# Fitting a minibinder to a helical site on a BAR domain-containing protein

The site on this BAR domain-containing protein from Pentapetalae mixes exposed aliphatic and aromatic side chains with charges of both signs. A binder has to cover the nonpolar surface while leaving the neighboring charges either paired or in water. All structures and binding effects described here are computed predictions and have not been measured in a laboratory.

Target sequence: MSKFVSAFREIATYKELLRSQVEHVLIDRLTEFLSVDLQAVKESRYRFDKADSAYDQAREKFASLKKSTHADVVTGLEEDLHNSKSAFERSRFNLEFRQMLS

Starting minibinder, 87 residues: SRAKVRRFVDGFLDYVYEHPEALRPFGVDPEDPPERRLVRAAAILLSFVDGLRSGNLSASPEQHRAMMAIGRAAARRADEEERRRRQ

In silico complex, binder last:
Amino acid sequence: MSKFVSAFREIATYKELLRSQVEHVLIDRLTEFLSVDLQAVKESRYRFDKADSAYDQAREKFASLKKSTHADVVTGLEEDLHNSKSAFERSRFNLEFRQMLS
Amino acid sequence: SRAKVRRFVDGFLDYVYEHPEALRPFGVDPEDPPERRLVRAAAILLSFVDGLRSGNLSASPEQHRAMMAIGRAAARRADEEERRRRQ
């Protein structure tokens, strides 16, 4: 009987300790990540603005394609659109993620 | 502020505990024990932080959306906790 109760208490203690250790690691690492100077924040915004502009330009070029456009030009624009979209999404995520933690 | 980070971390871990399916885009089985899902969630979050610092975040569009959804839920919980403390 008491051995059974002791086993339950040990399991509960382990779960609390695990949660506490995970919390401390995350808090320390995220606090360090958010500890940036003003220049790093400005650079993140600058990179987002550039990626946003590049994506807009790629979308406009793709939207203006004619059916007579050569296939290799179309392929090149599709690659540009894909790459600029990916860069925009990564920079947007970086900016938004920092904002959630701030 | 460290206090705001603590509230976000609490909200993050509470959310993934309550929503085992939220980590499925990262290959975490919802049927895994809660303790294993907790450790996996922390590792995933840290890998995103490391990727953002290095500029080499390797995540699918689905994984980006999933992390943002979890992050927004965690932030919402952190805001609710802060409001309760001020009452």

Helix 1 of the binder runs along the target from Arg19 to Leu30, helix 3 reaches from target Lys15 to Phe33 and Phe97, and helix 4 lies over target Phe93. Each round makes substitutions in the binder and compares the result with the current lead, initially the starting design.

## Round 1: V49L and G71L

Binder Val49, in helix 3, rests against target Leu30 and Phe33, while Gly71 in helix 4 only grazes target Met100. Predicted binding is essentially unchanged, and the current lead stays. Leu49 additionally reaches target Phe97, and Leu71 meets Phe93, Phe97 and Met100. Binder Leu45 loses target Leu26, however, so the added bulk may simply redistribute the packing.

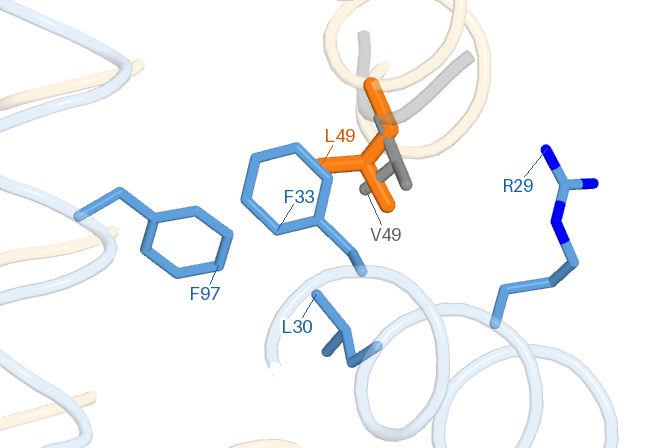
V49L with target Arg29, Leu30, Phe33 and Phe97, showing the old side chain in gray, the new one in orange and target residues in blue. Throughout, dashed lines are the polar contacts of just the one model drawn; a bond that most other predictions lack is treated as absent in the text.

## Round 2: L13S and L52I

Binder Leu13, in helix 1, covers target Arg19, Val22, Glu23 and Leu26. Leu52, in helix 3, contacts target Phe33, Phe93, Asn94 and Phe97. The calculation favors neither version, so both substitutions are dropped. Ile52 keeps only Phe93 and Asn94, but Ser13 hydrogen-bonds to Arg19 and Glu23, and binder Phe12 picks up Leu26. These gains plausibly offset the lost packing.

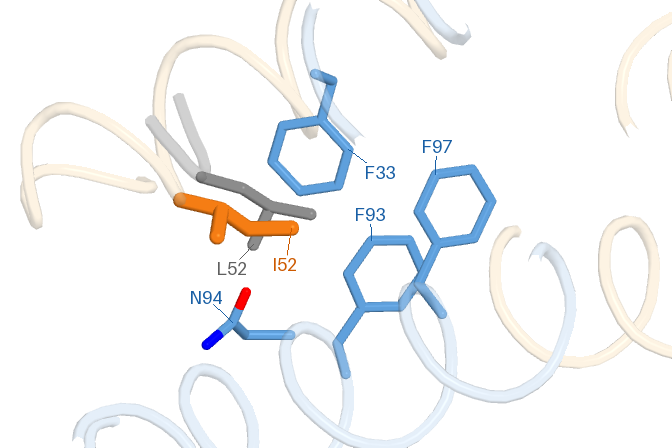
L52I with target Phe33, Phe93, Asn94 and Phe97.

## Round 3: A42K and R53E

In binder helix 3, Ala42 sits against target Leu26 and Arg53 lies on target Phe33. The variant is predicted to bind far more weakly and is discarded. Lys42 hydrogen-bonds to target Ser20 and the Leu17 backbone, and Glu53 forms a salt bridge with target Arg29, yet binder Leu13 loses target Arg19 and Val22. A long, charged side chain may crowd the space that alanine fills, though either substitution could be responsible.

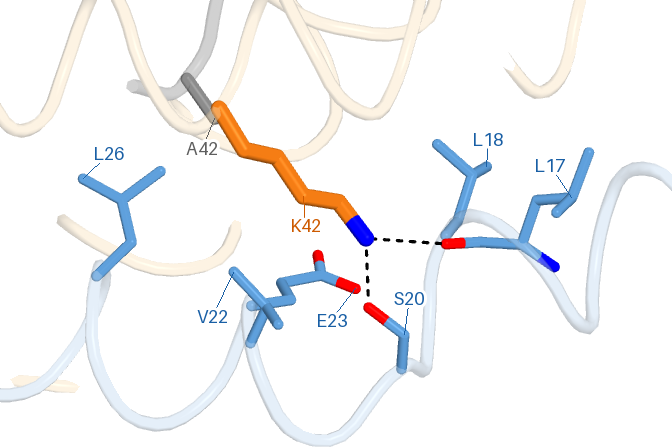
A42K with target Leu17, Leu18, Ser20, Val22, Glu23 and Leu26.

## Round 4: D10E and E35Q

Binder Asp10, in helix 1, is near the like-charged target Glu23. Glu35, in helix 3, touches target Leu18 and forms a salt bridge with Lys15. Predicted binding stays about level, and neither substitution is kept. Glu10 preserves the charge mismatch, while Gln35 retains the packing without the salt bridge, suggesting that this ion pair contributes little.

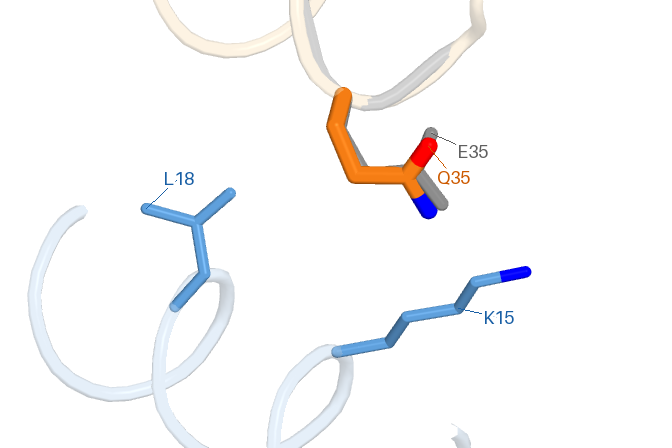
E35Q with target Lys15 and Leu18.

## Round 5: R6L and R53N

Binder Arg6, in helix 1, leans on target Ile27, and Arg53 on target Phe33. Together the substitutions are expected to reduce affinity, so the current lead stands. Both contacts survive, and Asn53 adds a hydrogen bond to the target Arg29 backbone. Binder Leu13 again loses target Arg19 and Val22, hinting at a shift in how helix 1 sits.

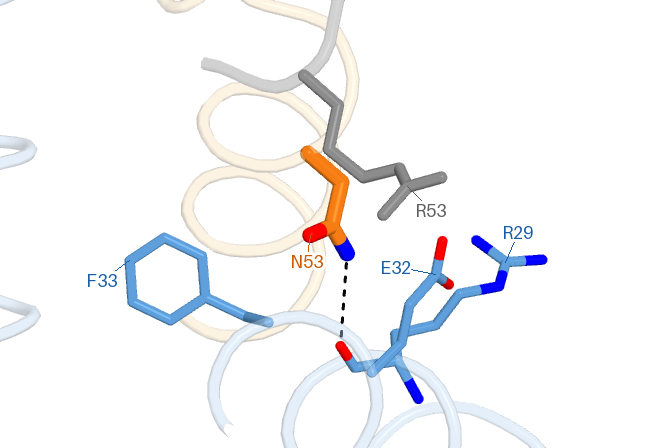
R53N with target Arg29, Glu32 and Phe33.

## Round 6: L13Q and M68K

Binder Leu13 spans target Arg19, Val22, Glu23 and Leu26, and Met68 in helix 4 touches target Phe93 and Met100. Predicted binding barely moves, and the pair is set aside. Gln13 hydrogen-bonds to the Arg19 backbone as binder Phe12 again takes up Leu26. Lys68 pairs with target Glu96 but also approaches the positive Arg92, so attraction and repulsion may cancel.

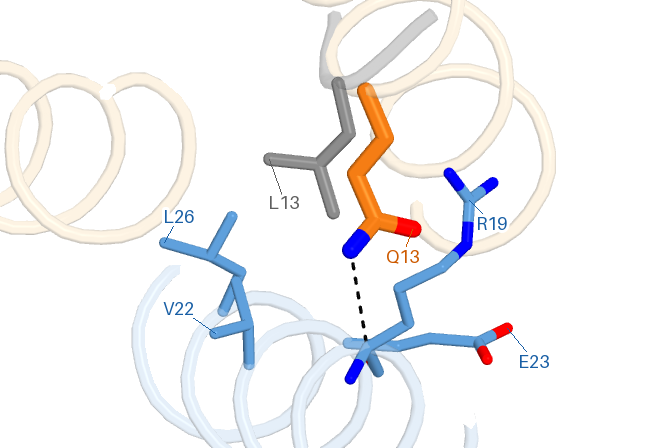
L13Q with target Arg19, Val22, Glu23 and Leu26.

## Round 7: L46Q and R72Y

Binder Leu46, in helix 3, nestles against target Leu26 and Arg29, whereas Arg72 in helix 4 hardly reaches target Met100. This combination is disfavored by the calculation and is not retained. Tyr72 now lies on Met100, but Gln46 loses Arg29. Placing a polar amide beside Leu26 is a plausible cost, although it is not tested alone.

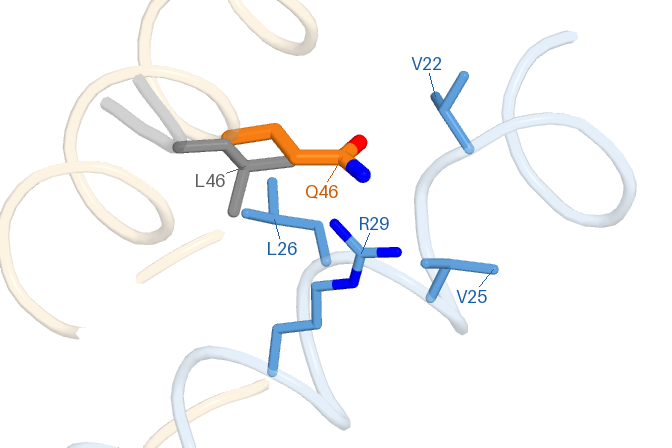
L46Q with target Val22, Val25, Leu26 and Arg29.

## Round 8: A42S and M68L

Binder Ala42 meets target Leu26, and Met68 meets target Phe93 and Met100. Affinity is expected to remain about the same, leaving the current lead in place. Ser42 keeps Leu26, while Leu68 trades Met100 for target Glu96. Serine's fit is consistent with position 42 suiting a small side chain.

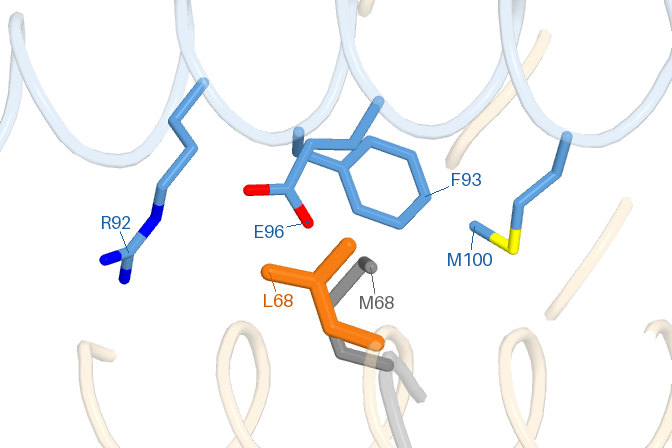
M68L with target Arg92, Phe93, Glu96 and Met100.

## Round 9: R2W and D14E

In binder helix 1, Arg2 touches target Ile27 and pairs with Asp28, while Asp14 pairs with target Arg19. The substitutions are predicted to diminish binding and are dropped. Trp2 keeps only Ile27, and Glu14, despite retaining its charge, scarcely contacts Arg19. Losing these salt bridges probably loosens the helix's hold, though their separate contributions are unknown.

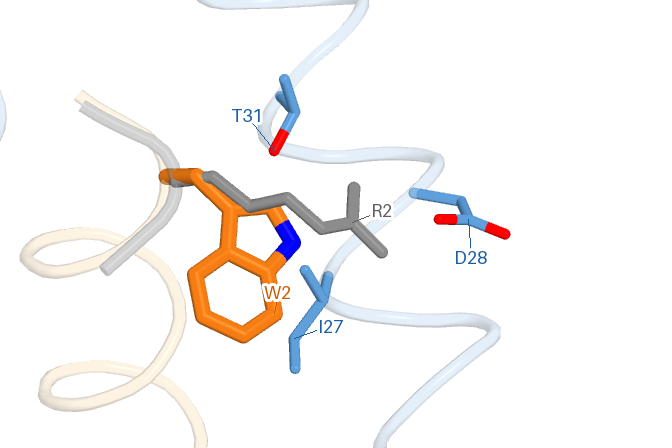
R2W with target Ile27, Asp28 and Thr31.

## Round 10: D10R and M68F

Binder Asp10 faces target Glu23, and Met68 rests on target Phe93 and Met100. Predicted binding is effectively unchanged, so neither substitution advances. Arg10 turns the charge mismatch into a salt bridge, and Phe68 contacts target Phe93 and Glu96. An exposed ion pair may gain little over leaving both charges in water.

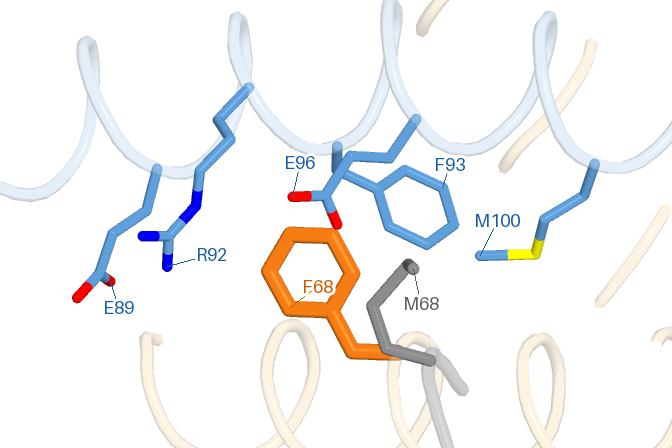
M68F with target Glu89, Arg92, Phe93, Glu96 and Met100.

## Round 11: D10R and V49I

Binder Asp10 is close to target Glu23, and Val49 contacts target Leu30 and Phe33. The variant is predicted to bind about as tightly as the current lead, which stays. Arg10 again pairs with Glu23, and Ile49 reproduces valine's contacts. Position 49 seems to accept several aliphatic shapes.

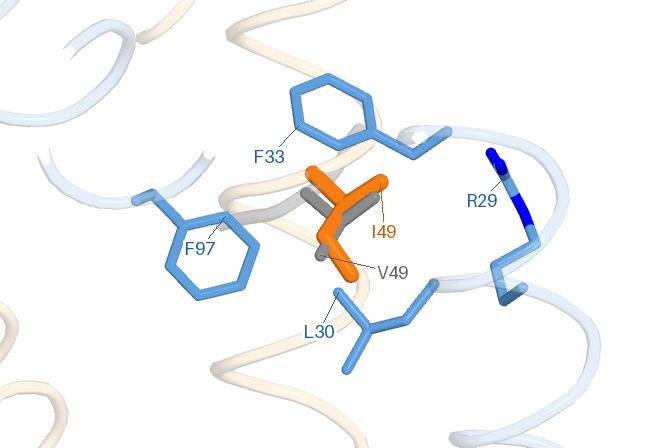
V49I with target Arg29, Leu30, Phe33 and Phe97.

## Round 12: F48M and V49R

In binder helix 3, Phe48 lies against target Phe93, and Val49 against Leu30 and Phe33. Predicted binding is reduced, and both are discarded. Met48 keeps Phe93. Arg49 hydrogen-bonds to the backbone of target Arg29 but gives up Leu30 and brings like charges together, and the salt bridge from binder Asp50 to Arg29 disappears. The misplaced charge is a likely cause, though the lost aromatic ring may contribute.

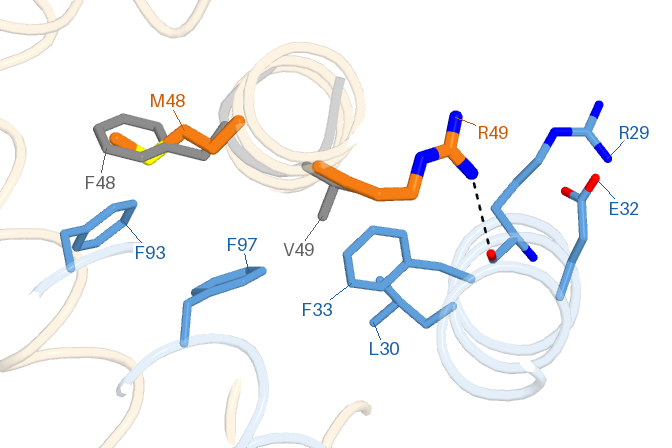
V49R and F48M with target Arg29, Leu30, Glu32, Phe33, Phe93 and Phe97.

## Round 13: F8S and V39I

Binder Phe8, in helix 1, bridges target Leu30 and Leu101, and Val39 in helix 3 touches target Leu18. The variant is predicted to bind more weakly and goes no further. Ile39 preserves its contact, but Ser8 loses Leu30 and only brushes Leu101. Removing the ring probably leaves these leucines poorly covered.

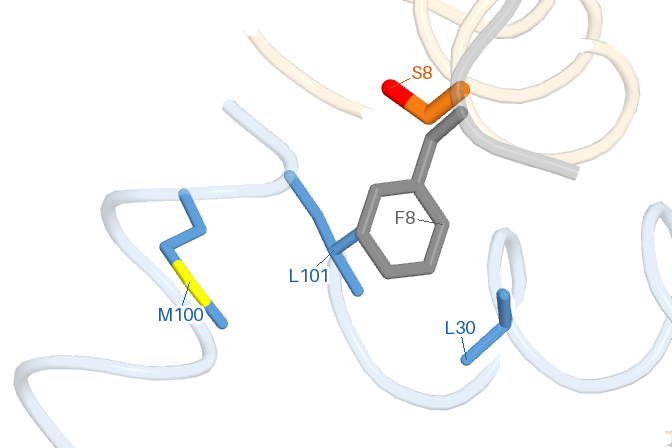
F8S with target Leu30, Met100 and Leu101.

## Round 14: D10S and L57F

Binder Asp10 neighbors target Glu23, and Leu57, in the loop after helix 3, touches target Phe93. The calculation shows no clear preference, so the current lead stays. Ser10 removes the charge mismatch while making little contact, and Phe57 lies on target Arg90 instead of Phe93. The mismatch appears to be a minor burden.

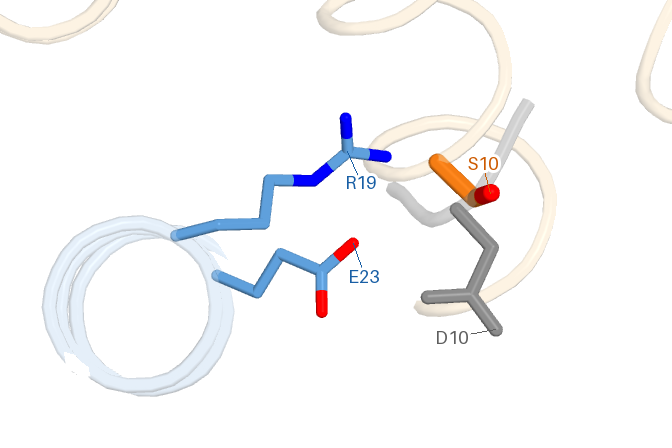
D10S with target Arg19 and Glu23.

## Round 15: L46M and R53K

Binder Leu46 contacts target Leu26 and Arg29, and Arg53 contacts target Phe33. Predicted binding holds steady, and neither substitution is adopted. Met46 and Lys53 keep the same partners, probably because methionine remains flexible and nonpolar while lysine still offers a long hydrocarbon stem to the aromatic ring.

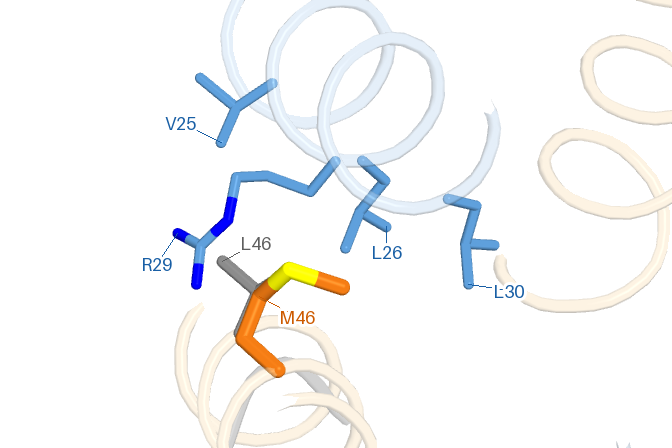
L46M with target Val25, Leu26, Arg29 and Leu30.

## Round 16: E35S and L46F

Binder Glu35 engages target Lys15 and Leu18, while Leu46 sits on target Leu26 and Arg29. The pair is expected to reduce affinity and is left behind. Ser35 loses Lys15 and nearly all contact with Leu18. Phe46 moves from Leu26 to target Val25, and binder Leu13 also loses Leu26. Either the shortened side chain or the rigid ring could account for the decline.

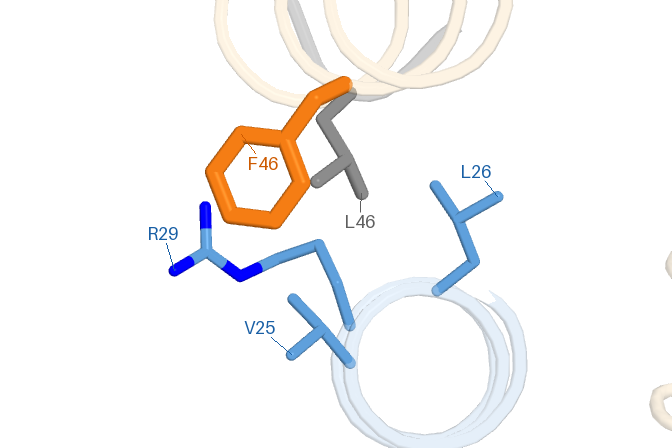
L46F with target Val25, Leu26 and Arg29.

## Round 17: R6E and L57P

Binder Arg6 rests on target Ile27, and Leu57 on target Phe93. Expected affinity is little changed, and the current lead remains. Glu6 still touches Ile27, suggesting that positive charge is dispensable there. Pro57 shifts to target Arg90, while binder His64 loses that contact, perhaps an even exchange.

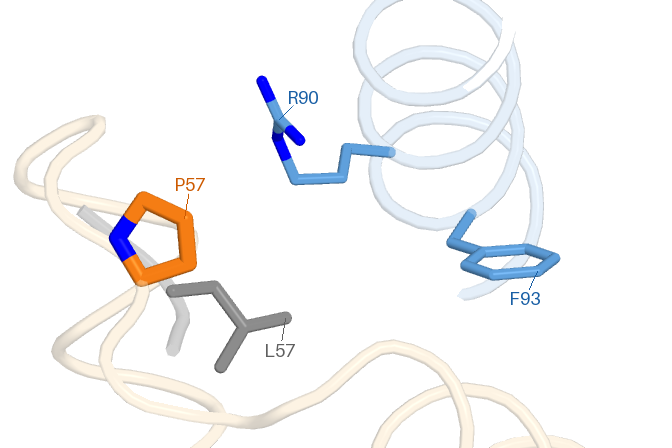
L57P with target Arg90 and Phe93.

## Round 18: D10R and H64Y

Binder Asp10 sits near target Glu23, and His64 in helix 4 touches target Arg90. This variant is predicted to bind more tightly and becomes the current lead. Arg10 pairs with Glu23, Tyr64 spreads across target Glu89, Arg90 and Phe93, and the backbone of binder Leu57 gains a hydrogen bond to Arg90. Since D10R brings no predicted gain in its other pairings, the larger ring is the likelier contributor, although H64Y is not tested alone.

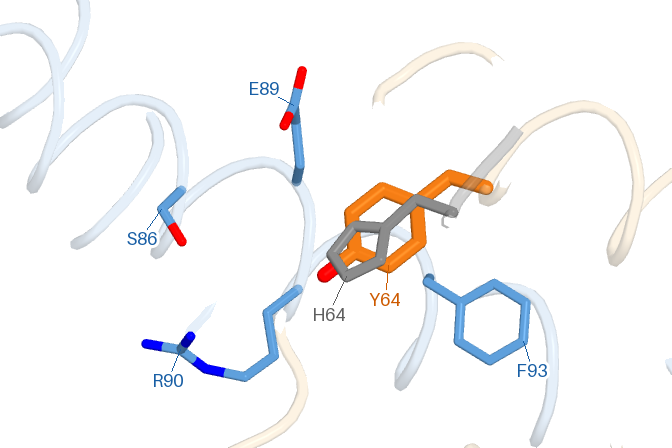
H64Y with target Ser86, Glu89, Arg90 and Phe93.

## Round 19: G55D and R65A

Binder Gly55, in the loop after helix 3, barely reaches target Arg90, and Arg65 in helix 4 has no persistent target contact. Added to D10R and H64Y, these substitutions are predicted to boost binding, and both are kept. Asp55 forms salt bridges with target Arg47 and Arg90, while Ala65 stays clear of the target. A carboxylate between these positive groups is the apparent explanation, though an indirect effect of Ala65 remains possible.

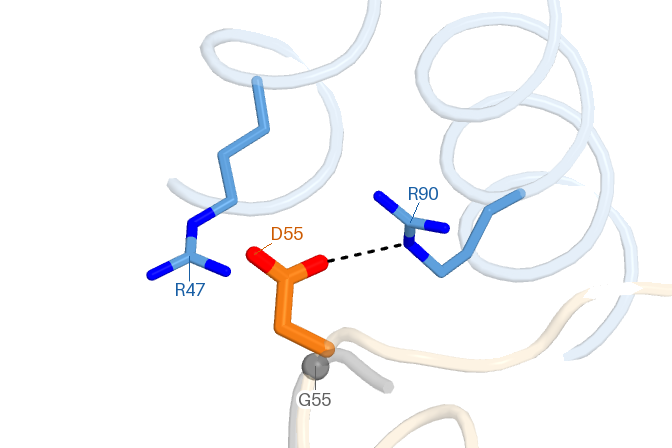
G55D with target Arg47 and Arg90.

## The final design

The best design overall carries D10R, G55D, H64Y and R65A. It is predicted to bind far more tightly than the starting design, and its interface is modelled with confidence. In this model, binder Tyr64 contacts target Glu89 and Phe93, Asp55 retains its salt bridges, and Arg10 no longer shows a steady pairing with target Glu23.

Final sequence: SRAKVRRFVRGFLDYVYEHPEALRPFGVDPEDPPERRLVRAAAILLSFVDGLRSDNLSASPEQYAAMMAIGRAAARRADEEERRRRQ

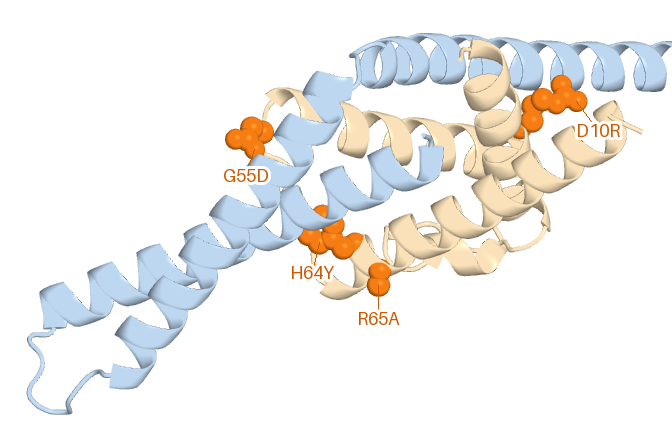
The final complex, with the target in pale blue, the binder in pale orange and side chains that differ from the start as orange spheres.

## What this target wants from a binder

The predictions favor continuous nonpolar coverage of target Leu26, Ile27, Leu30, Phe33 and Phe93, supplied by binder Val5, Phe8, Val9, Leu45, Leu46, Phe48, Val49 and Leu52. They point to a large hydrophobic side chain at binder position 8, a small one at 42, leucine or methionine at 46, an aliphatic one at 49 and a long, positive one at 53. Because every round pairs its substitutions, these preferences are inferences.

The predicted gains center on target Arg47, Glu89, Arg90 and Phe93, which are well served by aspartate at binder position 55 and tyrosine at 64. The calculations also support keeping binder Arg2 and Asp14 opposite target Asp28 and Arg19. Binder positions 10, 13, 57 and 68 tolerate varied chemistry.

The variants disfavored by the calculation argue against lysine at binder position 42, arginine at 49, serine at 8, and glutamine or phenylalanine at 46. On this surface, a new hydrogen bond or salt bridge seems most useful when it leaves the nonpolar packing largely intact.